# Shaping a minibinder for a bacterial acyl carrier protein

Target, a bacterial acyl carrier protein: MTQPHTSPPSSRPGAPPATTADAADPSGEPRPGEVVATVAQLVGEVIGEEYVADLDIGPDTSFSDDLEMESIEFVALAEALQLRFGERVDFVAWLAELELDDLIDMTVGRVAAFIEDCLSR

Starting binder: MPFSSGEKKEIRRLYESFAKLLEKFEEKEEKLKKEVKKNPGDKKLKKKLEKIRDWIEFIRFYVRYYKRQL

The site spans the target's helical residues from S71 to I104 and their connecting loops. It mixes nonpolar side chains (V75, V92, L95, L100, L103) with acidic ones (E79, E87, D90, D101). The 70-residue binder meets it with two helices. Residues numbered above 70 are the target's, and the rest are the binder's unless stated.

All structures and binding changes here are computed, not observed. Each design is made from the incumbent, the best so far, and compared with it.

## Design 1

What is the binding verdict on L21W?

Prediction: Unfavorable, with far weaker binding. L21, on the first helix, rests against target V92, L95 and A96. Tryptophan trades V92 for L103, the binder shifts, and S17 loses its hydrogen bond to D90. The ring is probably too bulky for this spot.

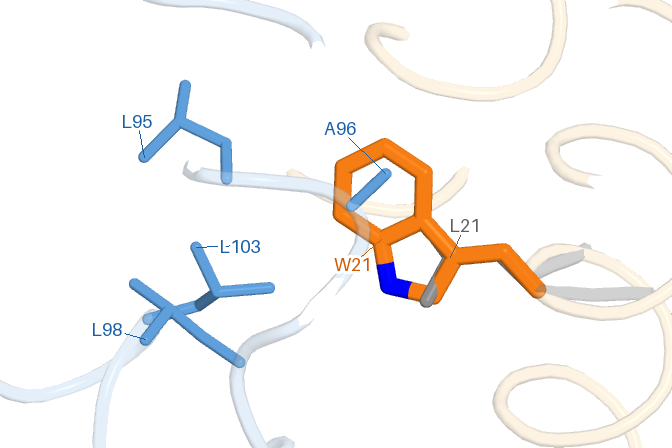
L21W near target L95, A96, L98 and L103, with the old side chain gray, the new one orange and target residues blue. Throughout, dashed lines are the polar contacts of just the one model drawn; the description keeps to bonds found in a majority of the models.

## Design 2

Will the target be bound less tightly after R13T and L21V?

Prediction: Yes, less tightly. On the first helix, T13 gives up arginine's contact with target E87 and only grazes Q82. V21 keeps L95 and A96 but loses V92. Both replacements at 21 miss V92, suggesting that leucine fits best, though R13T may share the blame.

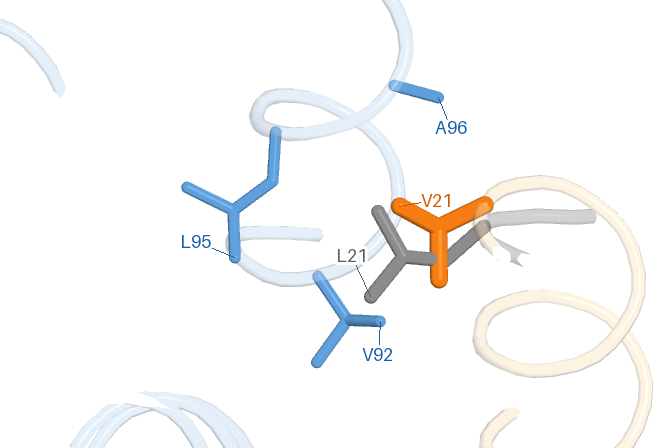
L21V beside target V92, L95 and A96.

## Design 3

Is the combination of R13M, F58Q and Y66W a gain or a loss for binding?

Prediction: Seemingly neither. M13 moves from target E87 to Q82 and G86. On the second helix, Q58 keeps S71 and I72 and adds V75, while W66 lies against E79 without tyrosine's hydrogen bond. Gains and losses may cancel, and the incumbent stays.

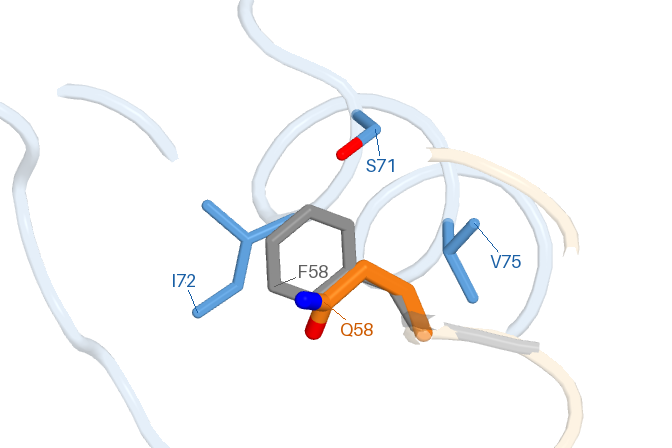
F58Q beside target S71, I72 and V75.

## Design 4

Would the variant with F18N and Y62M bind less well than the incumbent?

Prediction: Yes, far less well, with no reliable placement on the target. In the incumbent, F18 on the first helix covers target E79 and V92, and Y62 on the second covers V75 and E79. Removing both rings plausibly hollows out the interface, but their effects cannot be separated.

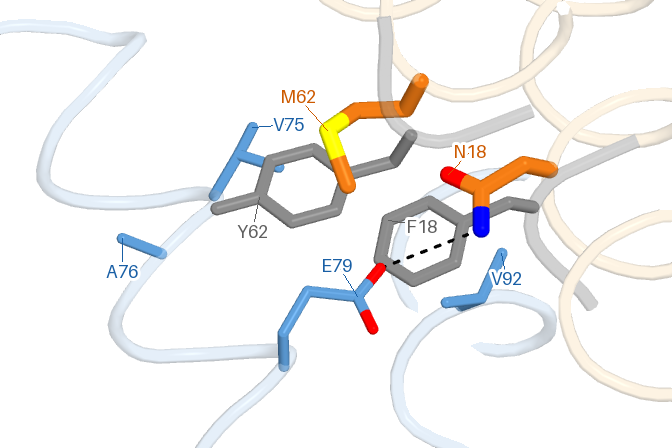
F18N and Y62M with target V75, A76, E79 and V92.

## Design 5

Would R13H bind better or worse than the incumbent?

Prediction: Neither, about the same. Histidine exchanges arginine's contact with target E87 for packing and a hydrogen bond at D90. One polar partner seems as good as another here, and R13 stays.

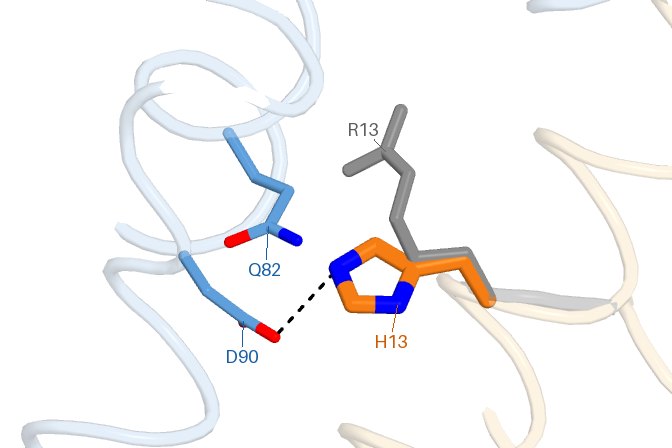
R13H near target Q82 and D90.

## Design 6

True or false: the variant with F18V and K28M would outperform the incumbent.

Prediction: False, it would bind far worse, and its position is uncertain. Valine is much smaller than the ring that covers target E79 and V92. Methionine cannot make the hydrogen bond from K28, late in the first helix, to the backbone of L98. Either could matter, though F18 is now common to two large losses.

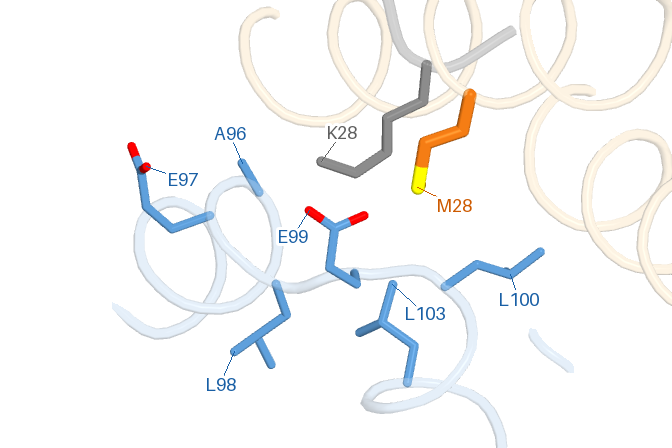
K28M by the target's A96 to L100 stretch and L103.

## Design 7

How does binding fare with E10R, S17D and F18K?

Prediction: Unfavorably, with far weaker binding and no dependable pose. In the incumbent's first helix, E10 only brushes target L83, while S17 hydrogen-bonds to Q82 and D90. Aspartate at 17 could repel D90, and lysine at 18 would bring a charge toward nonpolar V92. Suspicion of F18 replacements grows, although none is tested alone.

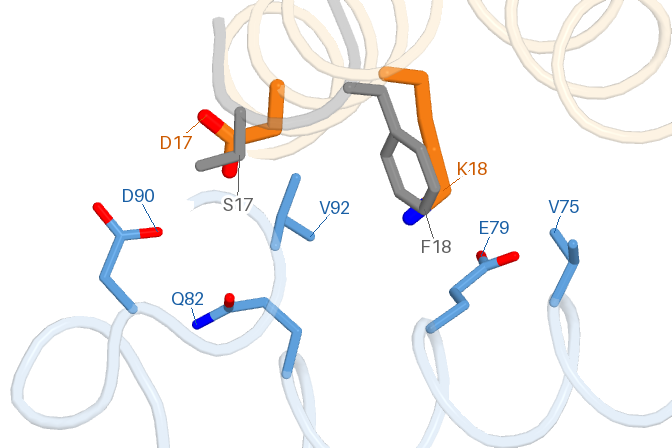
F18K and S17D with target V75, E79, Q82, D90 and V92.

## Design 8

Will I52D and W55Y loosen the binder's hold?

Prediction: No, they tighten it, and this becomes the incumbent. Both sit on the second helix. Position 52 only skims target L100, before and after. Y55 keeps tryptophan's contacts with S71, F74, V75 and L100 but drops L103. The smaller ring may fit more comfortably, but the contacts neither explain the gain nor assign it to one substitution.

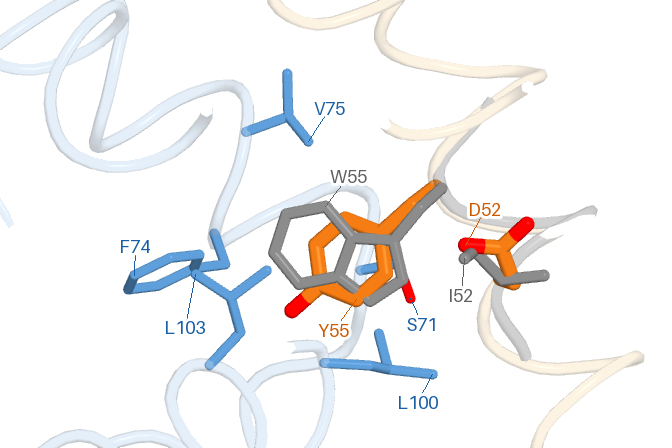
W55Y and I52D with target S71, F74, V75, L100 and L103.

## Design 9

Is I59F a gain or a loss for binding?

Prediction: Seemingly a large loss. Either side chain at this second-helix position meets target V75. Y55 gains L103 and Y62 gains a hydrogen bond to E79, while K51 loses its salt bridge to target E70. The contacts hardly explain so large a drop, but the ring may crowd its neighbors.

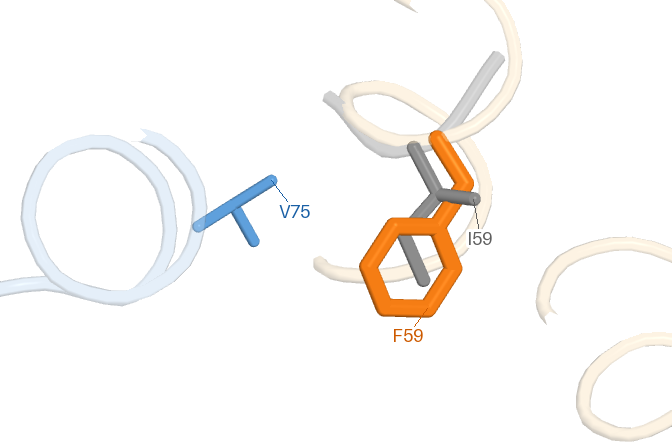
I59F beside target V75.

## Design 10

Would S17G bind less well than the incumbent?

Prediction: Yes, less well. Serine hydrogen-bonds to target D90 and sits against V92, whereas glycine loses the bond and scarcely reaches V92. Glycine also tends to destabilize helices, which may add to the cost.

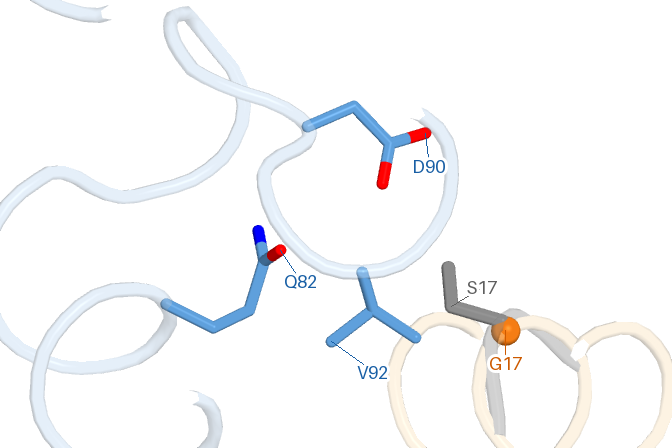
S17G near target Q82, D90 and V92.

## Design 11

Would the variant with K28E and Y66Q bind better or worse than the incumbent?

Prediction: Far worse. E28 loses lysine's bond to the target's L98 backbone and finds no lasting partner, perhaps because the nearby loop is acidic. Q66 still hydrogen-bonds to E79 but no longer packs against it. The bridge from K51 to target E70 and the contact from F58 to V75 also go, so no single cause stands out.

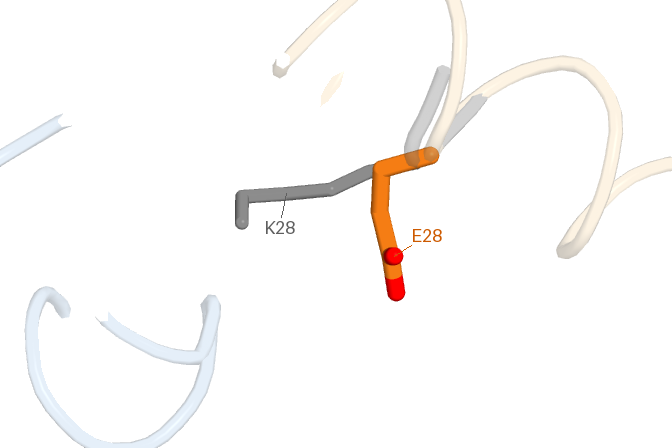
K28E, with no target residue near enough to draw.

## Design 12

True or false: the variant with K48I and Y66H would outperform the incumbent.

Prediction: False, it would bind more weakly. K48, on the second helix, leans on target L100 and forms a salt bridge with D101, while uncharged isoleucine only grazes both. H66, like glutamine, keeps the bond to E79 without the packing. I59 also loses V75. The missing charge pair and the smaller ring are both plausible costs.

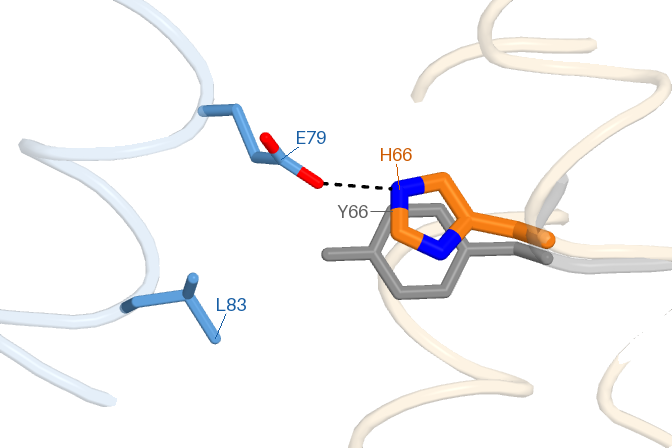
Y66H near target E79 and L83.

## Design 13

What is the binding verdict on R13K and S17K?

Prediction: Indifferent, with no real change. K13 loses arginine's salt bridge to target E87. K17 replaces serine's hydrogen bond with bridges to E87 and D90, and packs against Q82 and V92. These may offset the loss, although E10 now lies near the like-charged E87. The incumbent stays.

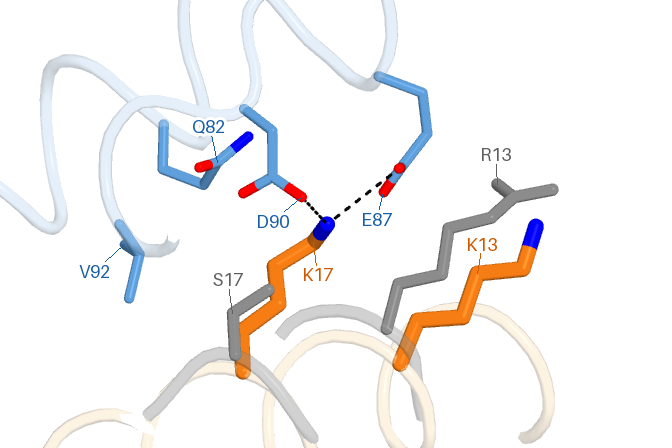
S17K and R13K with target Q82, E87, D90 and V92.

## Design 14

Will the target be bound less tightly after F58H?

Prediction: No, more tightly, and H58 joins the incumbent. Both rings contact target S71, I72 and V75, so a change of partners cannot explain the gain. A smaller, more polar ring may suit the spot beside S71, consistent with glutamine's apparent tolerance in design 3.

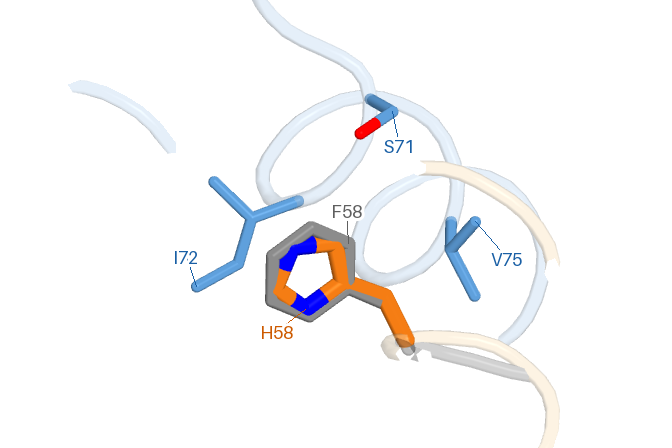
F58H beside target S71, I72 and V75.

## Design 15

Are F25W, Y55K and Y66I together a gain or a loss for binding?

Prediction: Seemingly a large loss, leaving no trustworthy pose. Tryptophan enlarges F25, the first-helix ring on target L103. Lysine puts a charge where Y55 meets F74, V75 and L100, and isoleucine cannot hydrogen-bond to E79. Burying that charge looks costly, but any of the three could contribute.

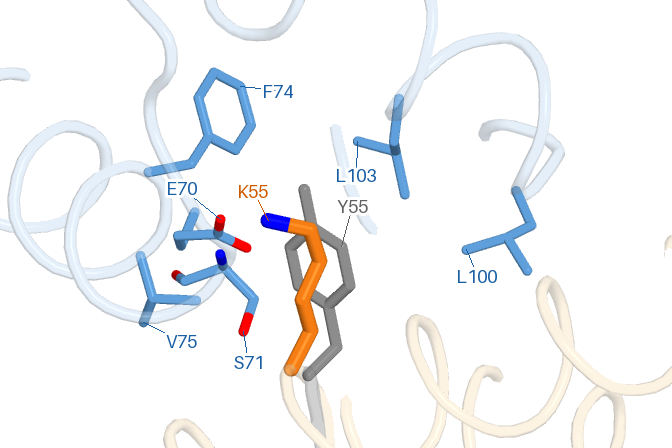
Y55K, laid onto the earlier pose, with target E70, S71, F74, V75, L100 and L103.

## Design 16

Would K28W bind less well than the incumbent?

Prediction: No, about as well. Tryptophan gives up the bond to the target's L98 backbone but spreads over L98, E99 and L100. Packing can apparently stand in for that bond, which points further toward F18V as the trouble in design 6. K28 stays.

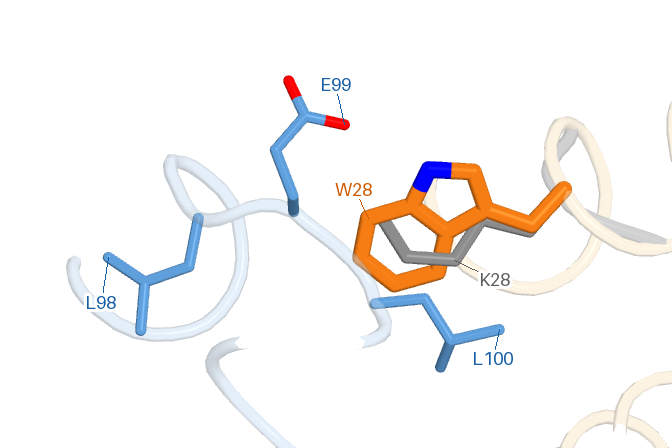
K28W beside target L98, E99 and L100.

## Design 17

Would the variant with L14M, K20L and K51I bind better or worse than the incumbent?

Prediction: Better, and it becomes the incumbent. On the first helix, M14 adds target E79 to leucine's Q82 and L83, and L20 settles on A96, which lysine only brushed. I51, on the second helix, keeps I104 and trades the bridge to target E70 for contact with L100. R13 swaps its E87 bridge for a bond to the Q82 backbone. Broader nonpolar packing probably helps, with the credit undivided among the three.

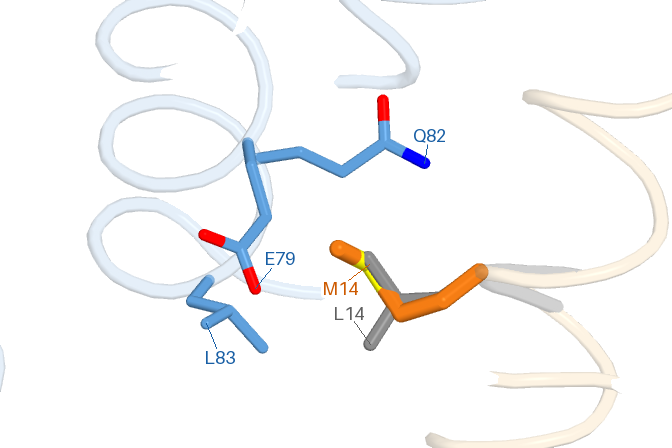
L14M beside target E79, Q82 and L83.

## Design 18

True or false: the variant with R13N and Y55V would outperform the incumbent.

Prediction: False, it would bind more weakly. N13 loses the bond to the target's Q82 backbone and only skims Q82 and E87. V55 loses F74 and hardly reaches S71 and V75, while I51 slips off L100. Since position 13 tolerates several replacements, the missing ring is the likelier cause.

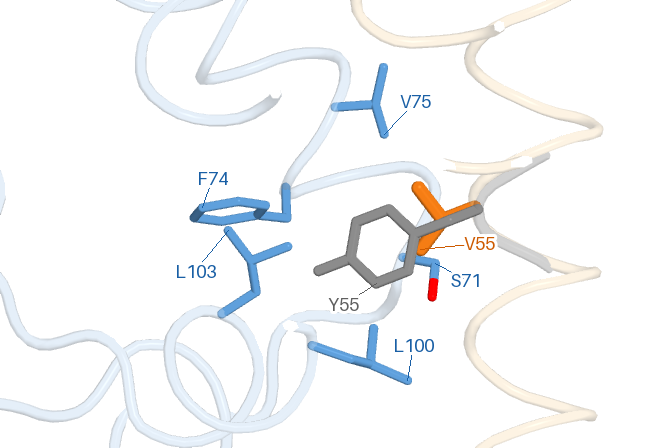
Y55V with target S71, F74, V75, L100 and L103.

## The overall best

Design 17 carries L14M, K20L, K51I, I52D, W55Y and F58H. It is predicted to bind far better than the start, with a confidently modelled interface.

Final sequence: MPFSSGEKKEIRRMYESFALLLEKFEEKEEKLKKEVKKNPGDKKLKKKLEIDRDYIEHIRFYVRYYKRQL

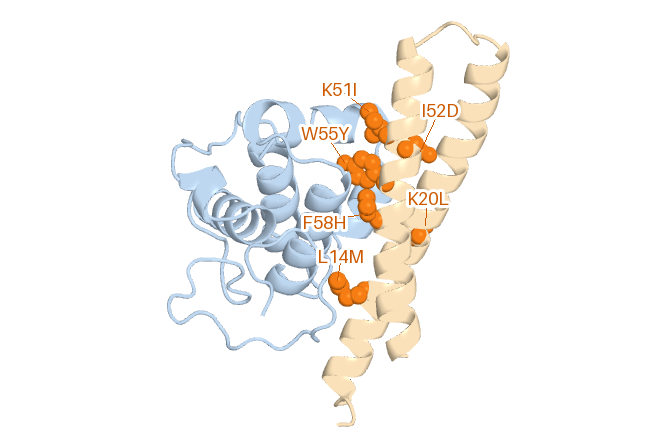
The final complex, with the target pale blue, the binder pale orange and side chains that differ from the start as orange spheres.

## What this target wants

The predictions favor a closely fitted nonpolar center: F18 and L21 against target V92, I59 against V75, and Y55 over S71, F74 and V75. The rings of F25 on L103 and Y62 on V75 and E79 remain throughout. Histidine is preferred to phenylalanine at 58, and M14, L20 and I51 are favored as a group.

Around this center, the predictions favor partners for the target's acids: serine or perhaps lysine at 17 for D90, K48 for D101, and Y66 covering and hydrogen-bonding to E79. Position 13 accepts some variety, and 28 takes lysine or tryptophan.

The clearest things to avoid are large rings at 21 and 59 and glycine at 17. Combined substitutions also argue, less directly, against shrinking 21, removing the rings at 18 or 55, and placing acids at 17 or 28.